A tryptophan on a β-strand, next to a helix rich in charged residues, marked this site on PurS, a phosphoribosylformylglycinamidine synthase subunit from an unclassified Synechococcus. The binder was a nanobody. All structures and binding effects here were a prediction model's estimates, plausible but never measured.

Target sequence: MPRYQARVLVNLRSSVLDPAGEATRSAAFRLGVDGVSKLRIGKAVELELEAPDEDEARRRLELLSDRLLANPVIENWTLELQQA

Starting nanobody: QVQLQESGGGLVQAGGSLRLSCAAAGRISSISKIGWFRQAPGKEREFVGTMLWRIGITYYADSVKGRFIISRDNAKNTVYLQMNSLKPEDTAVYYCAAGNNGNLDEEGYDYWGQGTQVTVSS

Here is the predicted structure of the unmutated complex.
Amino acid sequence: MPRYQARVLVNLRSSVLDPAGEATRSAAFRLGVDGVSKLRIGKAVELELEAPDEDEARRRLELLSDRLLANPVIENWTLELQQA
Amino acid sequence: QVQLQESGGGLVQAGGSLRLSCAAAGRISSISKIGWFRQAPGKEREFVGTMLWRIGITYYADSVKGRFIISRDNAKNTVYLQMNSLKPEDTAVYYCAAGNNGNLDEEGYDYWGQGTQVTVSS
């Protein structure tokens, strides 16, 4: 059965405040890194799964992303998928 | 490269119903969602609803919840928007849109149809 490597990136929706991102942006300025106009922090979830084909792998990963890994009220997810 | 074609727009009386269709063609295997936006004259384009294509989960704007139903034809690459209890405020150009991610904001949709006019008369 084919094996897939996946990364799900979960970020706050653009309309949602990101205090950790603002704190990091301020720290970047204090470190001497100028010009950071936008800094948003999210999470990357890396996993492997076995599935019969890419379409089924995407279906399982989309379900996992939308129902477990992200809260769709306040977060967006994106999926990166490669066959191992 | 996904192509979207809306159909089913027209003139309908308030309280009536109309069903829009969105036929998808091309590399649809990469698509995570197909949804609907609308734009009335002089207003910004607004979210109506979307379906996560593979898993069948739907999301709706509050203004249409309970009146509009998104469905799909399992045998075709087609998504429908069943619009019930139509109001004059629903008058707009309706756009079908698709994206390959779980971002429900407008920027999460990369492919757009040309739009179909829906006019609700009193």

Numbering runs sequentially along each chain, with no antibody scheme, and every mutation was in the nanobody. Initially, Ser32 in CDR1 hydrogen-bonded to target Glu62. In CDR2, Arg54 formed salt bridges with target Asp55 and Glu62, while Leu52, Ile55 and Ile57 lay against the helix. Tyr59 hydrogen-bonded to target Asp66 and rested on Pro72. CDR3 met the strand containing the target's tryptophan, Trp77.

## Variant 1: Gly102 and Leu104

With serine in place of Gly102 and tryptophan in place of Leu104, both in CDR3, computed binding went up. Serine kept glycine's backbone pairing with target Trp77, packed against that residue and hydrogen-bonded to its backbone through the side chain. Where leucine had only grazed target Arg13, tryptophan lay against it, as aromatic rings often do with arginine. Either gain could have outweighed the lost hydrogen bond from binder Asn103 to target Asn76. This became the current lead.

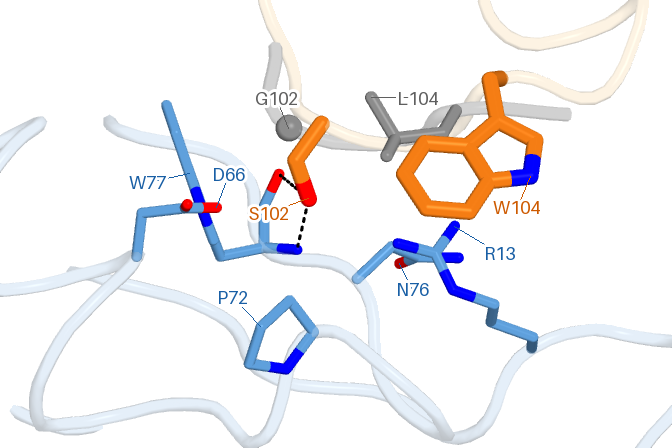
Serine at 102 and tryptophan at 104 near target Arg13 and Trp77, with old side chains gray, new ones orange and target residues blue. Only one of the repeated predictions is pictured each time, with dashes for its possible hydrogen bonds; only those that persist from model to model count as bonds in the text.

## Variant 2: Ser29, Ser32 and Tyr59

Tyrosine in place of Ser29, alanine in place of Ser32 and asparagine in place of Tyr59 sent computed binding sharply down. Tyr29 gained a backbone hydrogen bond to target Arg58, but alanine could not bond to target Glu62. Asparagine, probably too short, lost tyrosine's contacts with target Asp66 and Pro72.

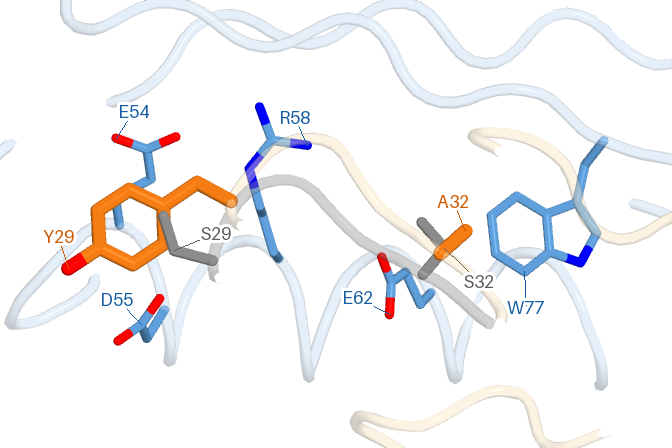
Alanine at 32 and tyrosine at 29 with target Arg58, Glu62 and Trp77.

## Variant 3: Asn100 and Ser102

The calculation strongly disfavored isoleucine in place of Asn100 with glycine in place of Ser102. Isoleucine lost a faint contact with target Thr78 and Leu79. Glycine still paired with the backbone of target Trp77 but gave up serine's extra bonding and packing. That suggested the serine side chain mattered, though isoleucine may have shared the blame.

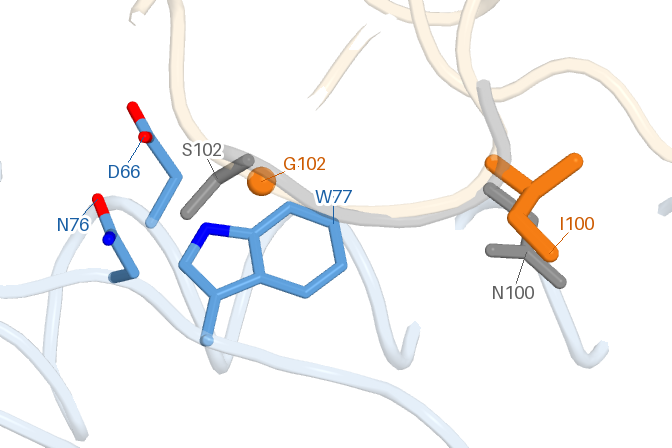
Glycine at 102 and isoleucine at 100 with target Asp66, Asn76 and Trp77.

## Variant 4: Arg54, Trp104 and Asp105

Computed binding fell steeply with serine in place of Arg54, aspartate in place of Trp104 and glutamine in place of Asp105. The model could not place this nanobody reliably. The mutations removed the arginine that bridged to target Asp55 and Glu62, the ring on target Arg13 and the carboxylate bonded to target Ser14, so no single cause stood out.

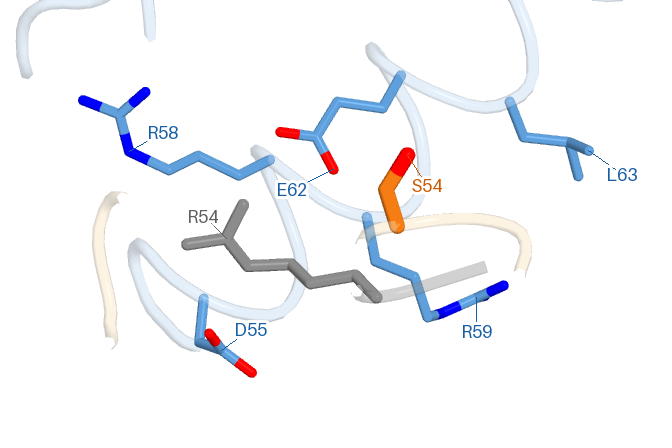
Serine at 54, overlaid on the current lead's pose, with target Asp55, Arg58, Arg59 and Glu62.

## Variant 5: Ser32 and Ile57

Methionine in place of both Ser32 and Ile57 was heavily disfavored by the calculation. Met32 touched target Glu62 and Trp77 but lacked serine's hydrogen bond. Met57 only brushed target Arg67, where the stiffer, branched isoleucine had packed. Binder Leu52 and Asn101 also lost contact with the target strand, perhaps because the longer side chains shifted the fit.

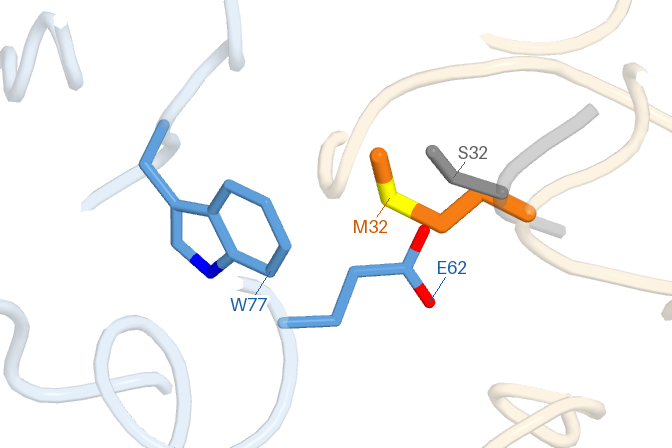
Methionine at 32 beside target Glu62 and Trp77.

## Variant 6: Arg54, Asn101 and Trp104

Glutamate in place of Arg54, leucine in place of Asn101 and glutamate in place of Trp104 drove computed binding far down. No dependable pose emerged. A negative charge where arginine had met target Asp55 and Glu62 would be expected to repel them. The residues that had packed on target Thr78 and Arg13 were also replaced.

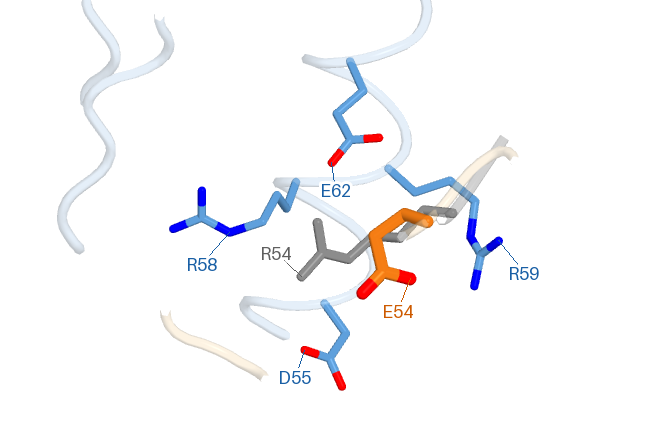
Glutamate at 54 with target Asp55, Arg58, Arg59 and Glu62.

## Variant 7: Tyr59 and Asp105

Computed binding went down with isoleucine in place of Tyr59 and asparagine in place of Asp105. Isoleucine kept neither the hydrogen bond to target Asp66 nor the contact with Pro72. Neutral asparagine only skimmed target Ser14, to which aspartate had bonded. New hydrogen bonding from binder Asn100 to target Leu79 evidently did not compensate.

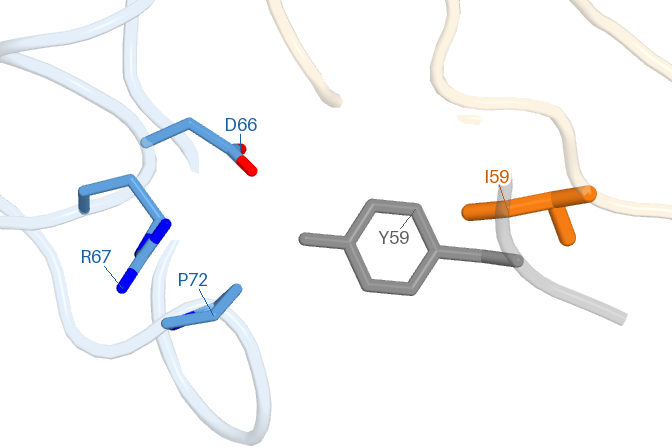
Isoleucine at 59 with target Asp66, Arg67 and Pro72.

## Variant 8: Arg54 and Ser102

Lysine in place of Arg54 with asparagine in place of Ser102 was strongly disfavored by the calculation. The binding position became uncertain, although charge and polarity were preserved. Lysine may have been unable to span target Asp55 and Glu62 as arginine's broad tip had, or asparagine may have crowded target Trp77.

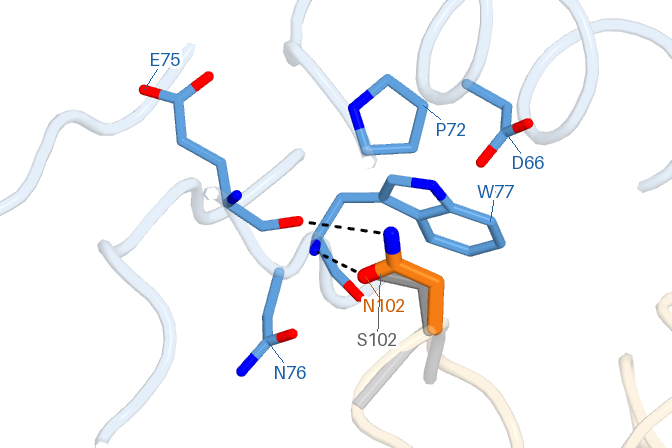
Asparagine at 102 near target Asp66, Asn76 and Trp77.

## Variant 9: Tyr59 and Asp105

Alanine in place of Tyr59 and arginine in place of Asp105 lowered computed binding greatly. The model found no convincing arrangement. Alanine lacked the reach and hydroxyl that had served target Asp66 and Pro72. Arginine reversed the charge beside target Ser14 and might have repelled the neighboring Arg13.

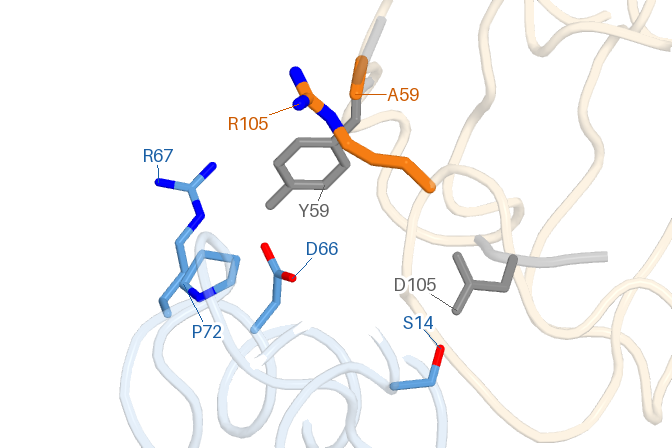
Alanine at 59 and arginine at 105 with target Ser14, Asp66 and Pro72.

## Variant 10: Ser32, Arg54 and Asn100

With glutamine in place of Ser32, valine in place of Arg54 and serine in place of Asn100, computed binding dropped a long way. The docking was unreliable. Both residues that had bonded to target Glu62 were replaced, and valine could form no salt bridge. This seemed a likelier cause than the change at 100, which had hardly met the target.

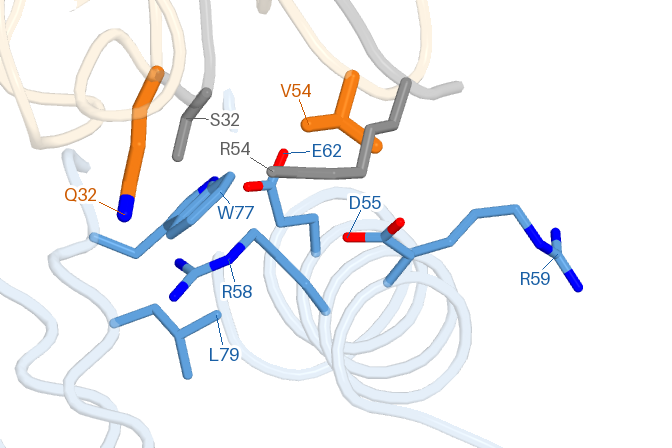
Valine at 54 and glutamine at 32 with target Asp55, Glu62 and Trp77.

## Variant 11: Ser29, Leu52 and Asn103

Histidine in place of Ser29, isoleucine in place of Leu52 and aspartate in place of Asn103 left computed binding about level. Histidine, like serine, only skirted the target helix. Isoleucine preserved leucine's packing on target Asp66 and Trp77, and aspartate still lay against target Asn76. Similar size probably explained the tolerance at 52 and 103. The current lead was retained.

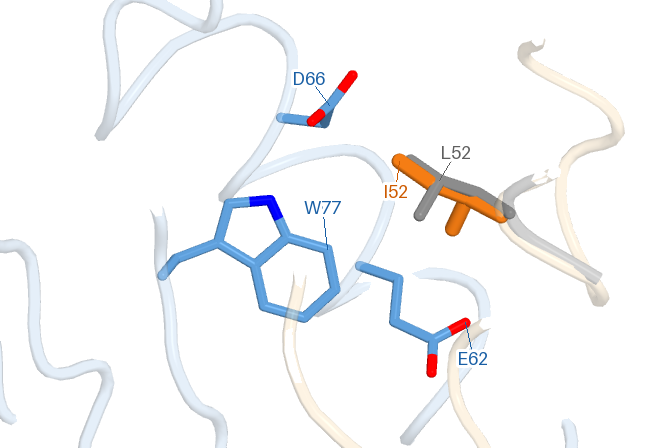
Isoleucine at 52 with target Glu62, Asp66 and Trp77.

## Variant 12: Tyr59 and Asn101

The calculation weighed heavily against phenylalanine in place of Tyr59 with histidine in place of Asn101. No trustworthy pose remained. Phenylalanine kept the ring but lacked the hydroxyl that had bonded to target Asp66, hinting that a ring alone was insufficient. Histidine could also have fitted poorly against target Thr78.

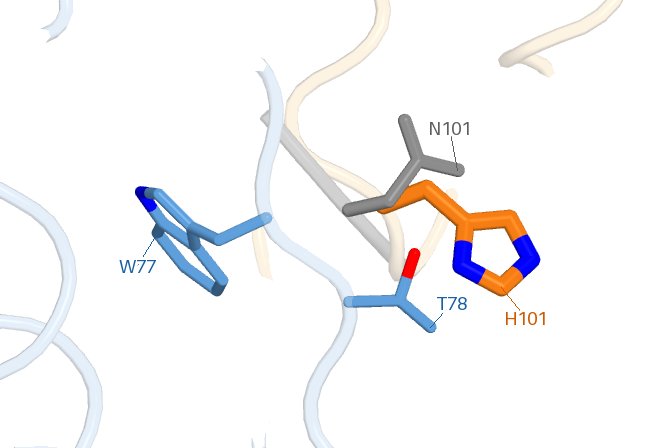
Histidine at 101 beside target Trp77 and Thr78.

## Variant 13: Ser32, Leu52 and Ser102

Phenylalanine in place of Ser32, histidine in place of Leu52 and valine in place of Ser102 cut computed binding severely. The model could not settle on a complex. All three original residues had touched target Trp77, so bulkier replacements plausibly crowded it. Valine also lacked the hydroxyl that had bonded to its backbone.

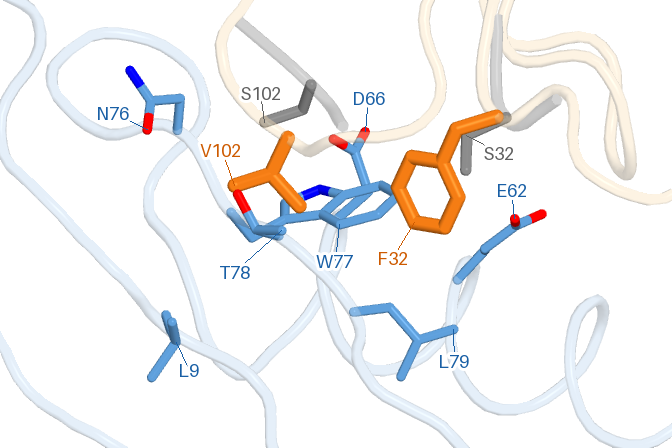
Valine at 102 and phenylalanine at 32, overlaid on the current lead's pose, near target Glu62 and Trp77.

## Variant 14: Ser32 and Ile55

Computed binding plunged with arginine in place of Ser32 and histidine in place of Ile55. The nanobody's placement was doubtful. Arginine might have paired with target Glu62 but was perhaps too long for serine's space. Polar histidine may have poorly matched the surface isoleucine had covered, formed by target Leu63 and the carbon stems of Arg59 and Glu62.

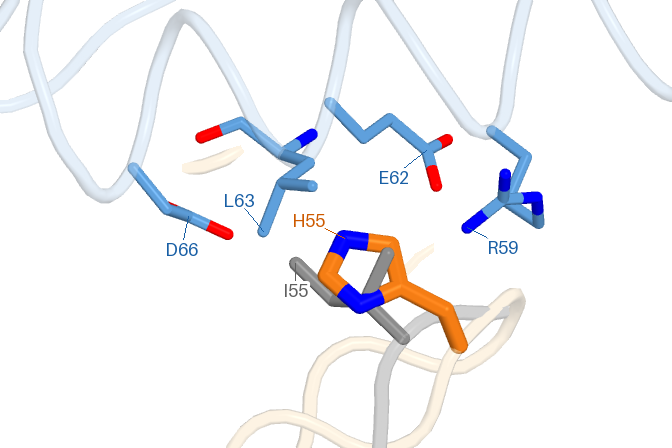
Histidine at 55 with target Arg59, Glu62 and Leu63.

## Variant 15: Ser102 and Asn103

Isoleucine in place of both Ser102 and Asn103 was sharply disfavored by the calculation. No credible binding mode was found. Small polar residues had lain against target Trp77 and Asn76, and branched hydrocarbons probably suited this hydrogen-bonding strand edge poorly.

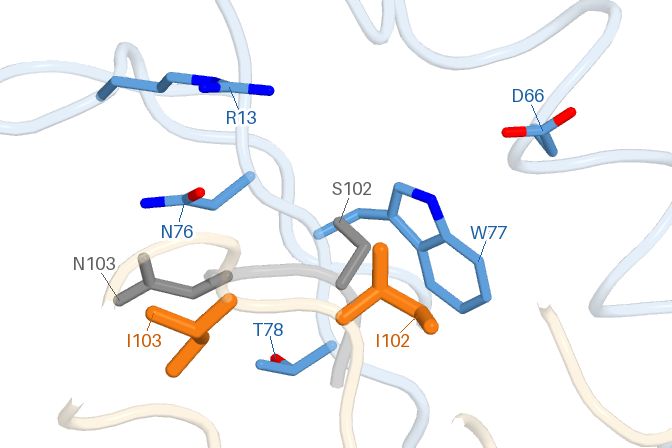
Isoleucines at 102 and 103 near target Arg13, Asn76 and Trp77.

## Variant 16: Lys33 and Asn100

Glutamine in place of Lys33 with serine in place of Asn100 raised computed binding. Neither residue at 33 held a target contact, and position 100 still only grazed target Thr78 and Leu79. Elsewhere, binder Ser102 added hydrogen bonding to target Trp77, and binder Arg54 no longer sat close to the like-charged target Arg58. The benefit was probably indirect, perhaps from loop adjustment. This became the current lead.

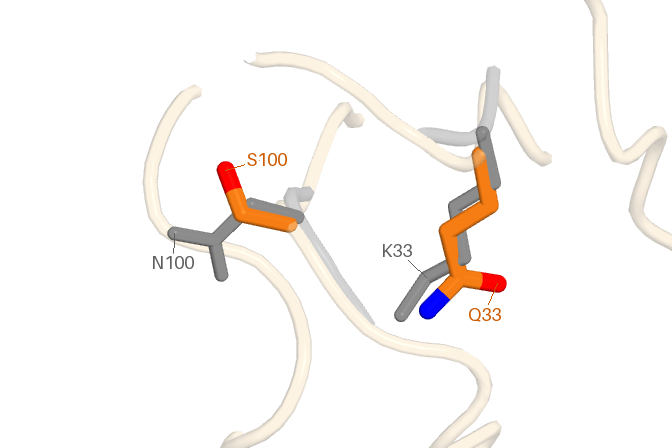
Serine at 100 and glutamine at 33, with no target residue near enough to draw.

## Variant 17: Ser32 and Glu106

Computed binding was essentially unchanged by valine in place of Ser32 and proline in place of Glu106. Valine gave up the hydrogen bond to target Glu62 but stayed against Trp77, so that bond appeared dispensable. Binder Arg54 gained packing on target Glu62, while binder Leu52 left Trp77. Position 106 had no lasting target contact before or after. Neither mutation was adopted here.

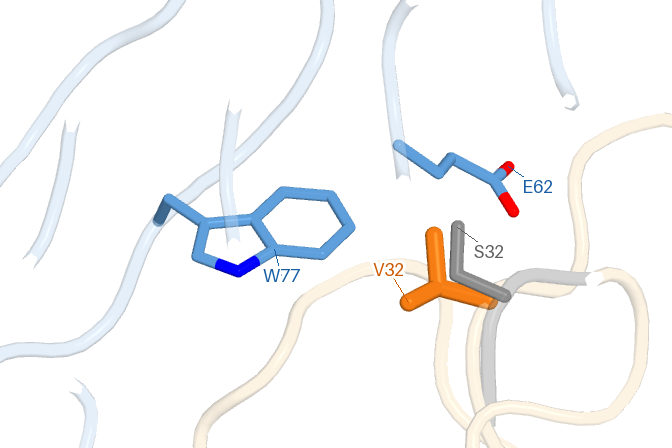
Valine at 32 beside target Glu62 and Trp77.

## Variant 18: Ser32, Gly108 and Tyr109

The calculation favored valine in place of Ser32, serine in place of Gly108 and phenylalanine in place of Tyr109. Contacts shifted just as in the preceding variant, with valine on target Trp77. Positions 108 and 109 in CDR3 stayed clear of the target, so contacts did not explain the gain, though a steadier loop was one possibility. All three mutations were kept.

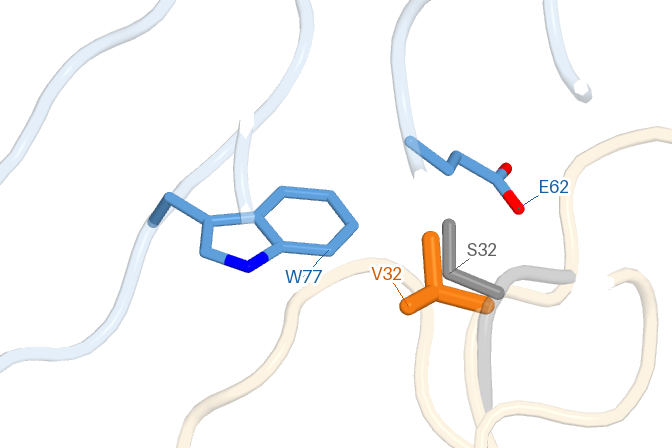
Valine at 32 with target Glu62 and Trp77.

## What the predictions favored

The best design combined variants 1, 16 and 18, carrying Val32, Gln33, Ser100, Ser102, Trp104, Ser108 and Phe109. Its computed binding was far above the starting nanobody's, and its interface was modelled with confidence.

Final nanobody: QVQLQESGGGLVQAGGSLRLSCAAAGRISSIVQIGWFRQAPGKEREFVGTMLWRIGITYYADSVKGRFIISRDNAKNTVYLQMNSLKPEDTAVYYCAAGSNSNWDEESFDYWGQGTQVTVSS

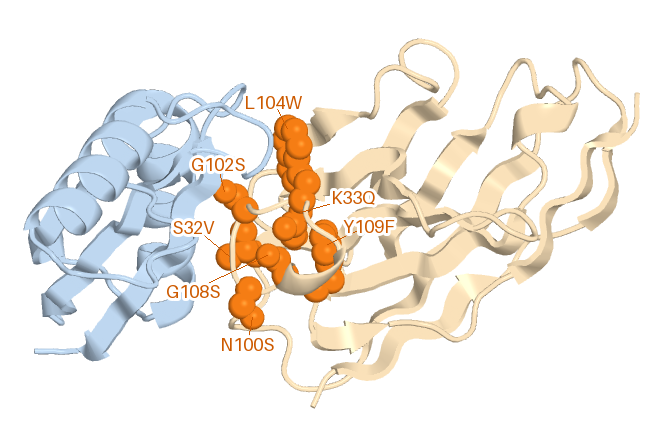
The final complex, with the target pale blue, the nanobody pale orange and side chains that differ from the start as orange spheres.

On the target helix, the predictions favored binder Arg54 for a salt bridge to Glu62, with aliphatic residues at 52, 55 and 57 covering Asp66, Leu63 and Arg67. Binder position 59 did best as tyrosine, offering a hydroxyl to target Asp66 and a ring to Pro72.

Around target Trp77, they favored compact side chains: serine at binder 102 for hydrogen bonding, valine or serine at 32, and asparagine at 101 and 103, with aspartate tolerated at 103. Binder Trp104 on target Arg13 and binder Asp105 bonded to target Ser14 completed the interface.

The calculation disfavored every variant that replaced Arg54, Tyr59, Ser102, Trp104 or Asp105, or put a long or bulky residue at 32. Those were the changes to avoid, with the caveat that mutations always came in groups and each position's role was inferred.